The target was riboflavin synthase from a Planctomycetota bacterium, the enzyme that catalyzes the last step of riboflavin synthesis. Its binding site combined a helical stretch, neighboring strands and nearby loops.

Target sequence: MFTGIVERTGVVETAVGTGGGLALRLGVMDGSSRVPWRDVELGESIGVNGACLTVVDFDNGEGSAAVSFDVVPESLEKTALGALRPGDSVNIERSLRAGDSFGGHYVTGHVDGTGEVVEMERQGDQVLFRISTLSGLIDQMLDKGSIAVDGVSLTIVQVNRAECWFSFAAIPHTLAWTTFGALSAGQAVNIETDAFGKWALHGLRLENDQPGGEGRQ

Starting nanobody (VHH): QVQLQESGGGLEQPGGSLRLSCATSGVIDNGVFIGWYRQAPGKQRELVATFMSGGNTIYADFVEGRFTISRDNAKNTVYLQMNGLRPEDTAVYYCHALTVNRYSGDEYNYWGQGTQVTVSS

Computed backbone of the complex, before any changes:
Amino acid sequence: MFTGIVERTGVVETAVGTGGGLALRLGVMDGSSRVPWRDVELGESIGVNGACLTVVDFDNGEGSAAVSFDVVPESLEKTALGALRPGDSVNIERSLRAGDSFGGHYVTGHVDGTGEVVEMERQGDQVLFRISTLSGLIDQMLDKGSIAVDGVSLTIVQVNRAECWFSFAAIPHTLAWTTFGALSAGQAVNIETDAFGKWALHGLRLENDQPGGEGRQ
Amino acid sequence: QVQLQESGGGLEQPGGSLRLSCATSGVIDNGVFIGWYRQAPGKQRELVATFMSGGNTIYADFVEGRFTISRDNAKNTVYLQMNGLRPEDTAVYYCHALTVNRYSGDEYNYWGQGTQVTVSS
């Protein structure tokens, strides 16, 4: 389980195709005194740009690790992980442990799809990002609702259903600690919609499928 | 402690060019923003252009491709190349940096003293 509170990044060391999958190795360093570093364990779940991946190999150092993952084809289809190259930075969140503070919102690490950064605008000390994506994901979003973008828990500022985009504001803390300080227009991001939006859409589909039911939008 | 010193302002004709410089004392590692603001007489200070922490840039809409922000890390200097100057570009131009303390999360804003740019009408 994850919270979408991201306070560290990792760097891609290798990214090698494996017959439809991807063998991914990351260098991960201690990024904050608020989240104490602990040794990586085999079989541990780690959020990598919001995708829940299982550690298959590791090499622990002092306040760091090199960590390997096998990314299956289904995950590559749903995420932007296939575009990663050596030297790229990624958001890292380790699974919650007993006694950890819970902020953000419930983040499963099961990415629903991708979006593209189409605009960034400085608003005071914040940056407003506009993300385009598929209508199927947009339909699950609400103004002021929660969303995870590259594993970062964010509040939606606006949803535009006709043009298929949503926006959020990144505060300086988010820009400093996550990949968002380095995002550019045209880059792909991973999206996980909030569970509430999924339930609402599921209820509408069931209503529309009933005999004699009205189609509703 | 970060200190910022602007230079390169002056008087110019419409359509002319100026290059502003911002020398930084010390190293601004992992700063969130470093760039330029301006303040015209009787108006509020407004963003012109900034680098983000990853090196990508944001420009205000009024720039319309006329200005270019750049950086020389070896000289600890940030530049604003201003082309196609207009009378409405007349303002005091300020260098600005915003940093976030790694442990406390406190935000720190740093401003230079400003350099005057005047474009004759």

Numbering runs sequentially along each chain, without an antibody scheme. All structures and effects on binding described here were computed, not measured.

At the start, the binder's F33 lay against target R122, D125, V127 and L175. CDR2 hydrogen-bonded to the target backbone at L175, G181 and L183, while CDR3 covered target P172 and W177. Each design mutated the parent sequence, meaning the best binder so far, and was discarded unless noted.

## Design 1: all three CDRs

Applied to the parent sequence, F33->M/S53->D/L98->R/Y103->L was predicted to disfavor binding strongly. No reliable complex emerged, so the new contacts were unknown. In the parent, F33 and L98 flanked target D125, S53 bonded to the backbone of target L175 and G181, and Y103 met target S33. No single mutation could be blamed.

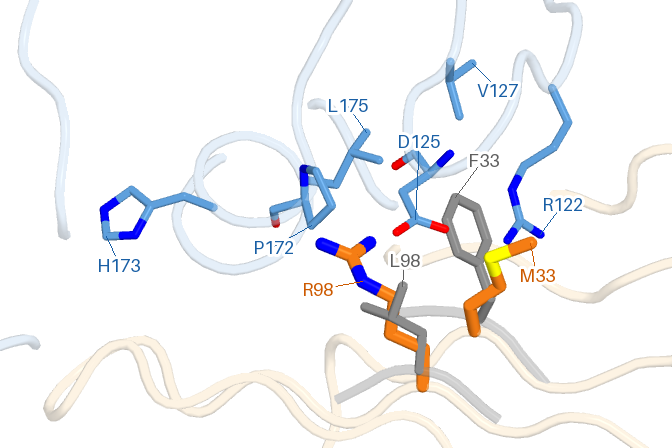
F33->M and L98->R laid onto the parent's pose near target R122, D125 and P172, with old side chains gray, new ones orange and target residues blue. Dashes in these pictures mark polar contacts in a single prediction; some don't hold up in repeat predictions, and the text doesn't count them.

## Design 2: position 98

It seemed from the prediction that L98->V, placed in the parent sequence, was highly unfavorable to binding. This CDR3 leucine had rested against target D125 and P172, and the variant could not be positioned with confidence. Valine is shorter and may have left a gap that the surrounding residues of this parent could not make up for.

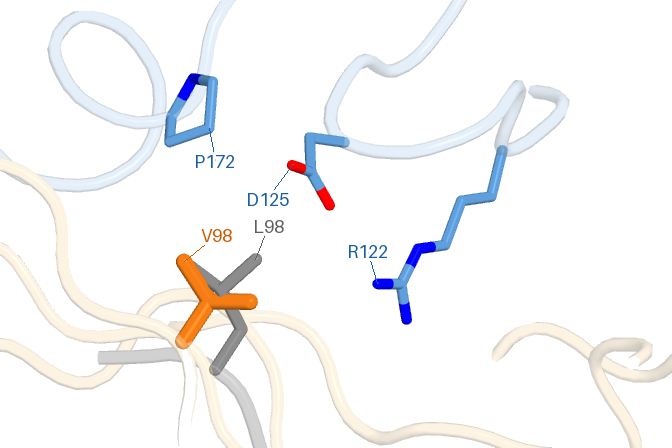
L98->V beside target R122, D125 and P172.

## Design 3: position 56

The N56->G variant's predicted binding outperformed that of the parent sequence. N56, in CDR2, had hydrogen-bonded to the backbone of target L183. Now the backbones of both G55 and G56 bonded to that of target G181, although the binder lost contacts from V32 and V100 to target A176 and from I58 to target R122. Glycine's flexibility probably let the turn fit more closely. This became the parent sequence.

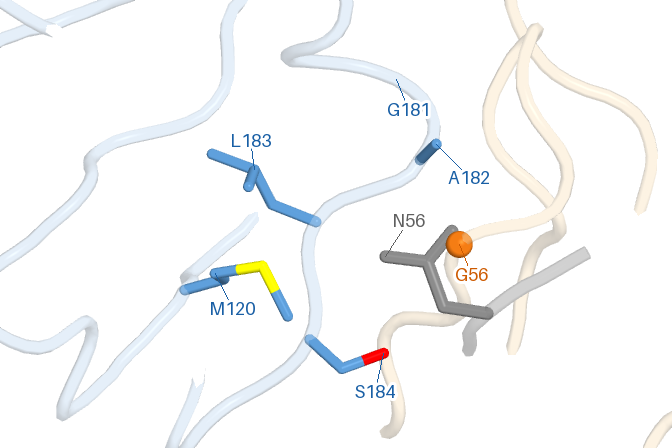
N56->G near target G181, A182 and L183.

## Design 4: position 104

All told, the S104->T variant was predicted to bind about as well as the parent sequence. Neither side chain at this CDR3 position held a steady target contact, so an extra methyl group had little to act on. Binder I58 regained contact with target R122, without evident benefit.

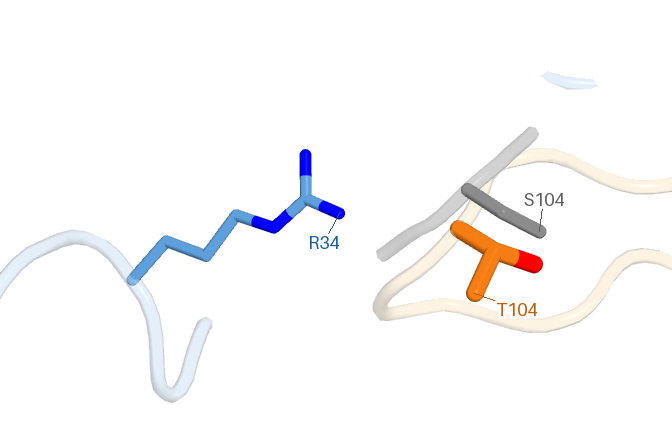
S104->T with target R34.

## Design 5: position 109

The N109->H variant's modelled engagement with the target likely remained steady. Asparagine at this CDR3 position had only grazed target D125, whereas histidine hydrogen-bonded to it, and binder I58 again reached target R122. A new hydrogen bond may gain little when it replaces bonds to water.

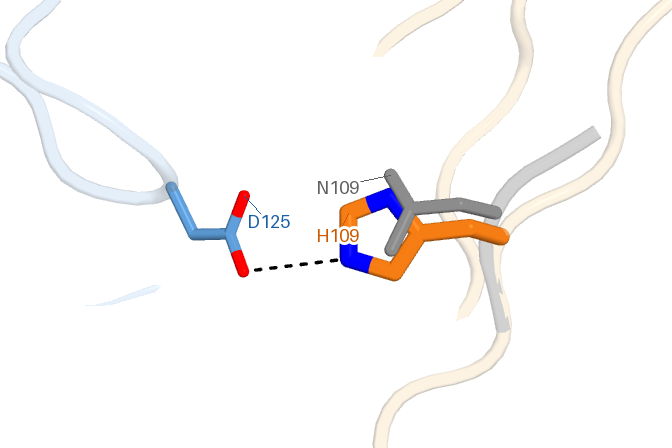
N109->H beside target D125.

## Design 6: position 55

Applied to the parent sequence, G55->Q sharply disfavored predicted binding. Glycine's backbone bond to target G181 disappeared, and glutamine only brushed that residue. The CDR2 turn probably needed a conformation that glycine adopts easily.

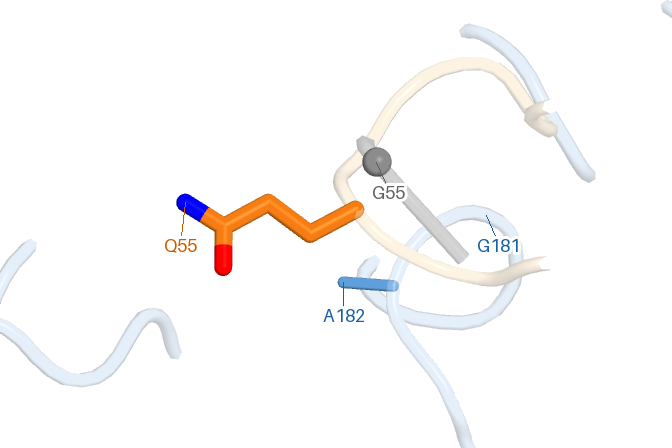
G55->Q beside target G181 and A182.

## Design 7: position 33

F33->Y, when placed in the parent sequence, appeared unfavorable to predicted binding. The CDR1 phenylalanine had nestled against target R122, V127 and L175. With tyrosine, the binder docked differently, and Y33 hydrogen-bonded to target D194 and leaned on F196. The original, partly hydrophobic pocket may have had no room or partner for a hydroxyl.

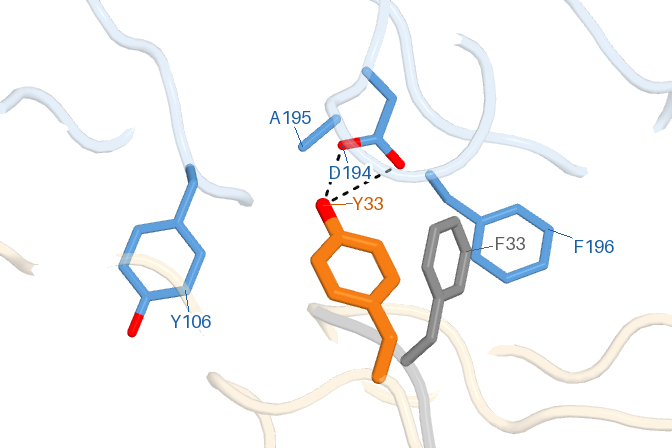
F33->Y near target D194 and F196, with the old binder laid onto the new pose.

## Design 8: position 50

The T50->G variant's predicted binding fell far below that of the parent sequence. T50, in CDR2, had touched target R122 only lightly, which did not explain why the variant lacked a dependable binding mode. Glycine may have loosened the strand supporting the loop.

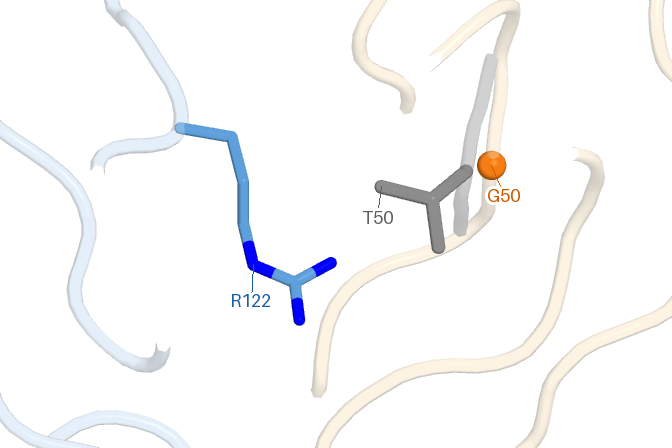
T50->G laid onto the parent's pose beside target R122.

## Design 9: positions 53, 98, 103 and 109

All told, the S53->G/L98->R/Y103->D/N109->D variant was expected to bind much more weakly. R98 formed a salt bridge with target D125 but gave up leucine's contact with target P172. G53 lost serine's bond to the backbone of target L175, D103 stayed marginal at target R34, and D109 had no steady partner. The salt bridge did not rescue the combination.

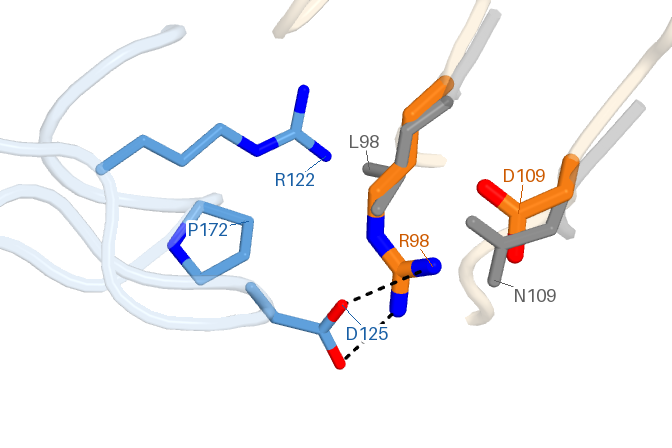
L98->R and N109->D near target R122, D125 and P172.

## Design 10: positions 30, 54, 57 and 100

The N30->Q/G54->S/T57->N/V100->N variant's modelled engagement likely faded severely. No trustworthy complex remained to inspect. In the parent, N30 and T57 only skimmed target W177 and M120, whereas G54 bonded to target G181 and V100 covered target P172. Disturbing that turn or making that nonpolar contact polar were plausible, untested causes.

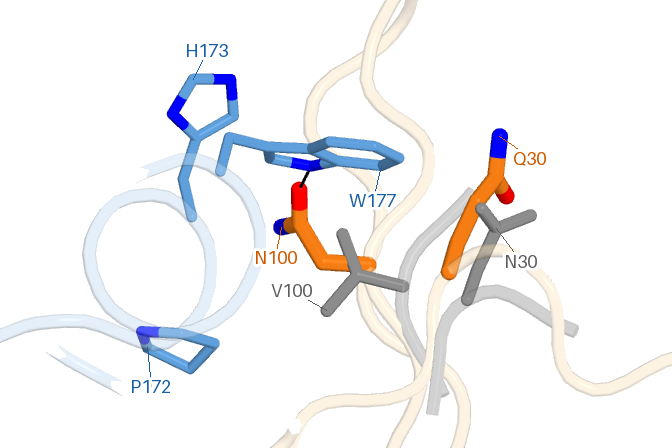
V100->N and N30->Q near target P172, H173 and W177.

## Design 11: position 107

Applied to the parent sequence, E107->T was predicted to favor binding. The CDR3 glutamate had held a negative charge close to target D125. Threonine hydrogen-bonded to that aspartate and kept the contact with target P172, so repulsion apparently gave way to attraction. Binder I58 also met target R122, and V100 reached target W177. This became the parent sequence, carrying N56->G and E107->T.

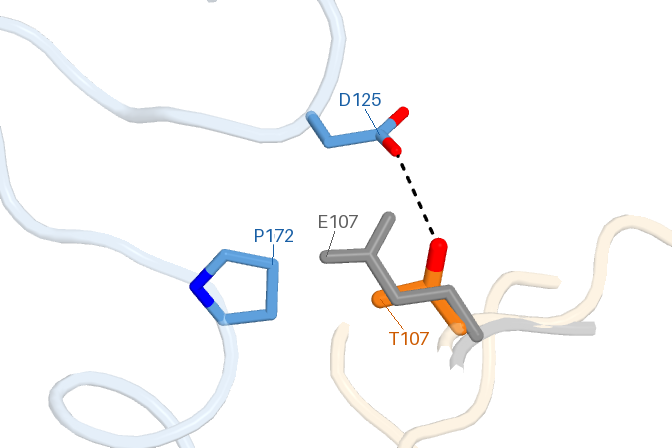
E107->T beside target D125 and P172.

## Design 12: positions 53, 54, 102 and 103

In the parent sequence, S53->G/G54->N/R102->S/Y103->M seemed very unfavorable to computed binding. R102 had hydrogen-bonded to target E7, S32 and R34 and lain against S33 and W177, but serine kept only the W177 contact. M103 withdrew from target R34, and G53 lost the bond to target L175. N54 added a bond to the backbone of target T178, apparently too little to offset the combined losses.

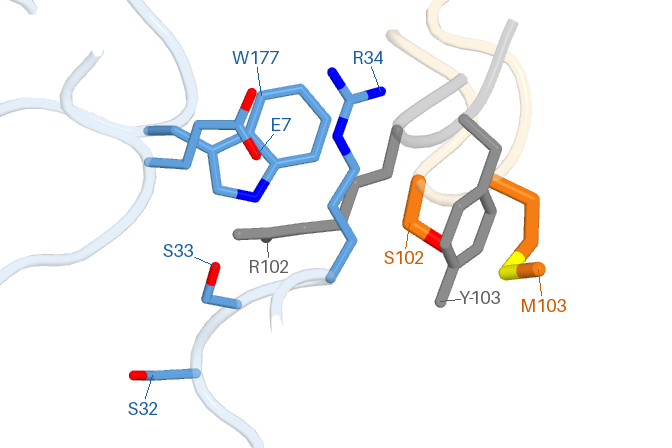
R102->S and Y103->M near target S32, S33, R34 and W177.

## Design 13: positions 33, 56, 58 and 109

The F33->V/G56->K/I58->F/N109->V variant was predicted to underperform the parent sequence by a wide margin. Its placement was uncertain. The mutations shrank the side chain facing target V127 and L175, replaced a glycine bonded to target G181, enlarged the residue against target M120 and removed a polar group near target D125. Their effects could not be separated.

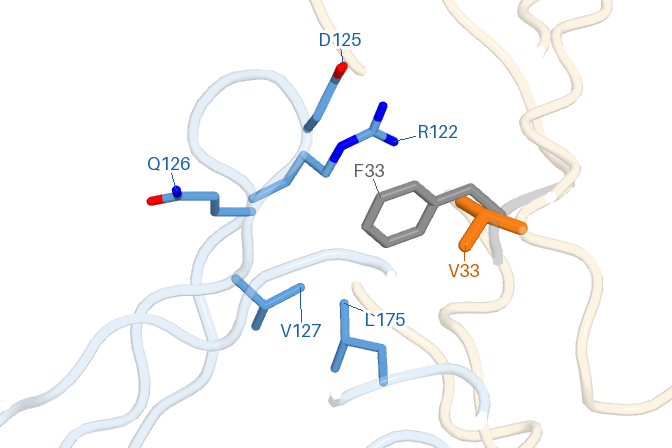
F33->V laid onto the parent's pose among target R122, D125, V127 and L175.

## Design 14: position 109 again

All told, the N109->H variant was predicted to bind much like the current parent sequence. Histidine again turned a glancing contact with target D125 into a hydrogen bond. Binder R102 gained a backbone bond to target H173, while I58 lost target R122. Even with the nearby glutamate gone, histidine alone brought no clear advantage.

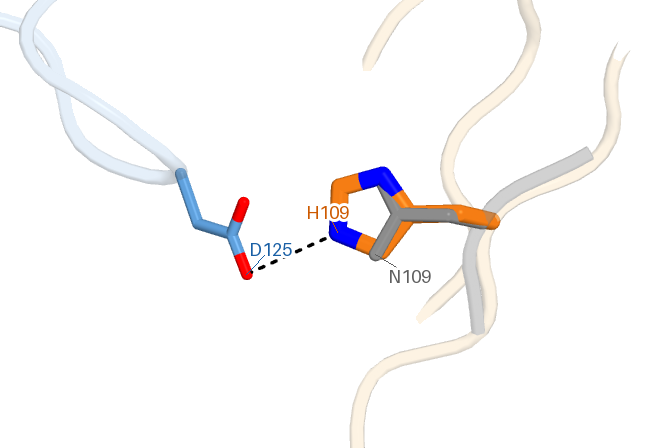
N109->H next to target D125.

## Design 15: positions 54, 56, 101 and 103

The G54->D/G56->S/N101->Y/Y103->S variant's predicted engagement likely dropped steeply. It found no convincing position on the target. Both glycines had bonded to the backbone of target G181, Y103 had rested on target R34, and N101 had scarcely reached target W177. Stiffening the CDR2 turn may have contributed, though the CDR3 mutations could also have mattered.

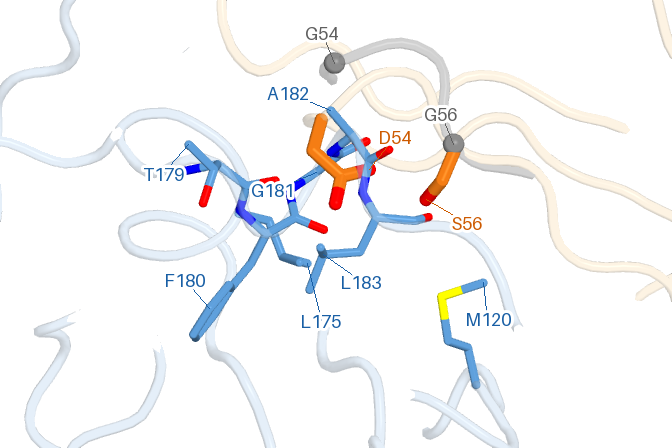
G54->D and G56->S laid onto the parent's pose near target F180, G181 and A182.

## Design 16: position 54

Applied to the parent sequence, G54->N disfavored binding in the prediction. Asparagine kept the backbone bond to target G181, added one to the backbone of target T178 and pressed against target G181 and A182. Binder I58 lost target R122. The added contacts did not explain the decline, but strain in the turn might have outweighed them.

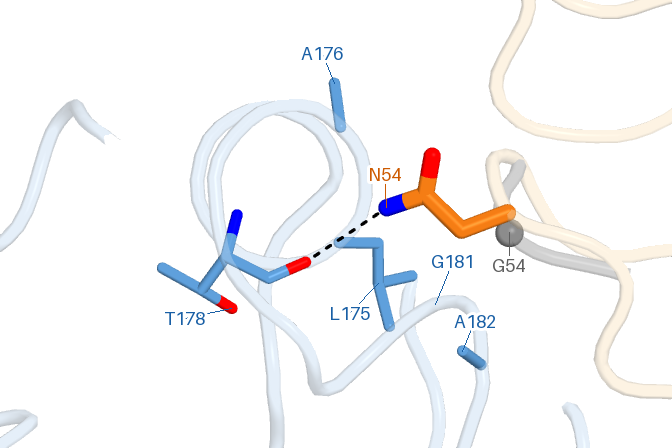
G54->N beside target T178, G181 and A182.

## Design 17: positions 29, 50, 98 and 109

It seemed that D29->S/T50->I/L98->V/N109->H, placed in the parent sequence, was favorable to predicted binding. I50 settled against target R122, which threonine had only grazed, and H109 bonded to target D125. V98 lost target P172 and only brushed R122 and D125, while position 29 still had no steady contact. Elsewhere, binder H96 hydrogen-bonded to target R122, M52 reached target F129, and T107 drew closer to target D125.

Alone, in earlier parents, L98->V had been very damaging and N109->H neutral. Isoleucine's bulk may have compensated for the shorter valine, but no design isolated it. All four mutations entered the parent sequence.

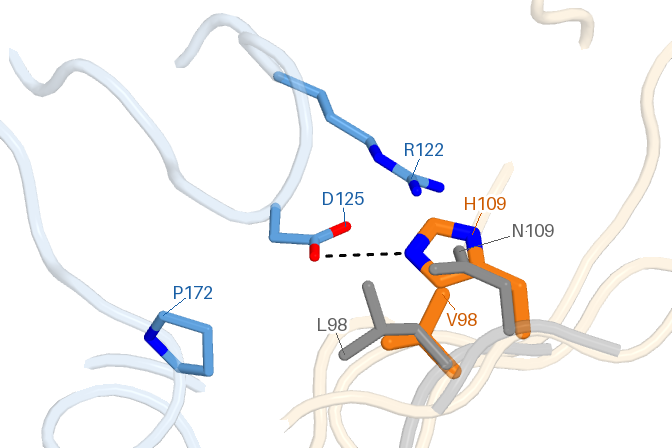
L98->V and N109->H near target R122, D125 and P172.

## Design 18: position 57

The T57->P variant's predicted binding greatly underperformed that of the parent sequence. Both residues made only faint contact with target M120, but the neighbors shifted. Binder G56 traded its bond to target G181 for bonds to L183 and S184, S53 lost target L175, and L47 lost target R122. Proline's rigid backbone probably reshaped CDR2.

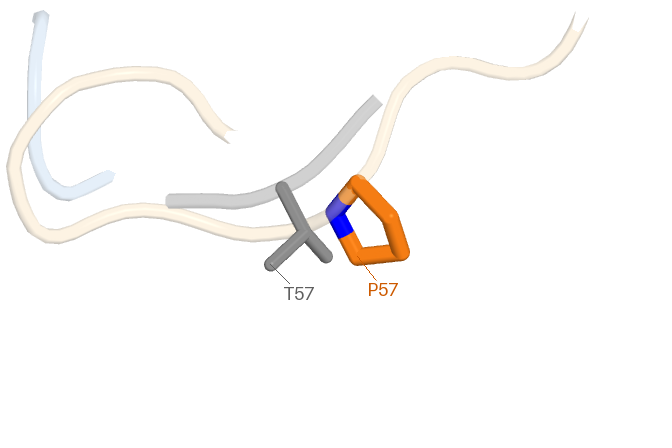
T57->P, with no target residue close enough to be drawn.

## What the target wanted

Design 17 was best overall, with a confidently modelled interface and far better predicted binding than the start. It carried D29->S/T50->I/N56->G/L98->V/E107->T/N109->H.

Final sequence: QVQLQESGGGLEQPGGSLRLSCATSGVISNGVFIGWYRQAPGKQRELVAIFMSGGGTIYADFVEGRFTISRDNAKNTVYLQMNGLRPEDTAVYYCHAVTVNRYSGDTYHYWGQGTQVTVSS

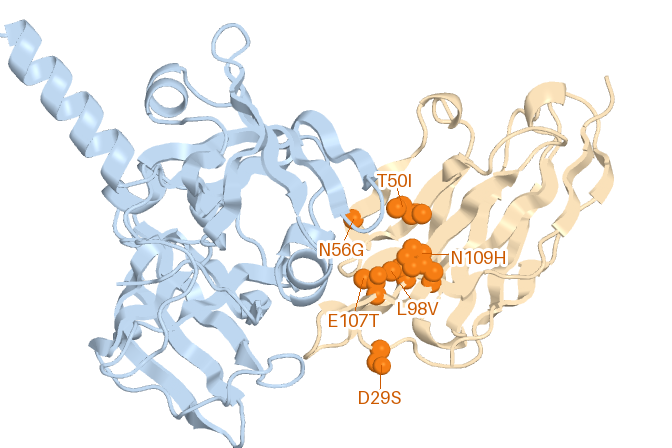
The final complex, with the target pale blue, the binder pale orange and side chains that differ from the start as orange spheres.

The predictions favored phenylalanine at binder position 33, in a hydrophobic cluster with M52 and I58 around target V127. Target R122 was enclosed by binder L47 and I50 and hydrogen-bonded by Y37 and H96. In CDR2, the predictions favored glycines at 54, 55 and 56 against the backbone of target G181, with S53 bonding to target L175.

Near target D125, they favored a neutral hydrogen-bond donor at binder position 107, while histidine at 109 was merely tolerated on its own. The best design also retained nonpolar V100 against target P172 and W177, and the long R102 reaching the target's S32 to R34 loop, although neither was tested alone.

The predictions argued against an acidic residue at binder position 107, tyrosine at 33, larger residues in the glycine turn, proline at 57 and glycine at 50. Shortening L98 was tolerated only alongside other mutations. Extra hydrogen bonds alone did not ensure better predicted binding.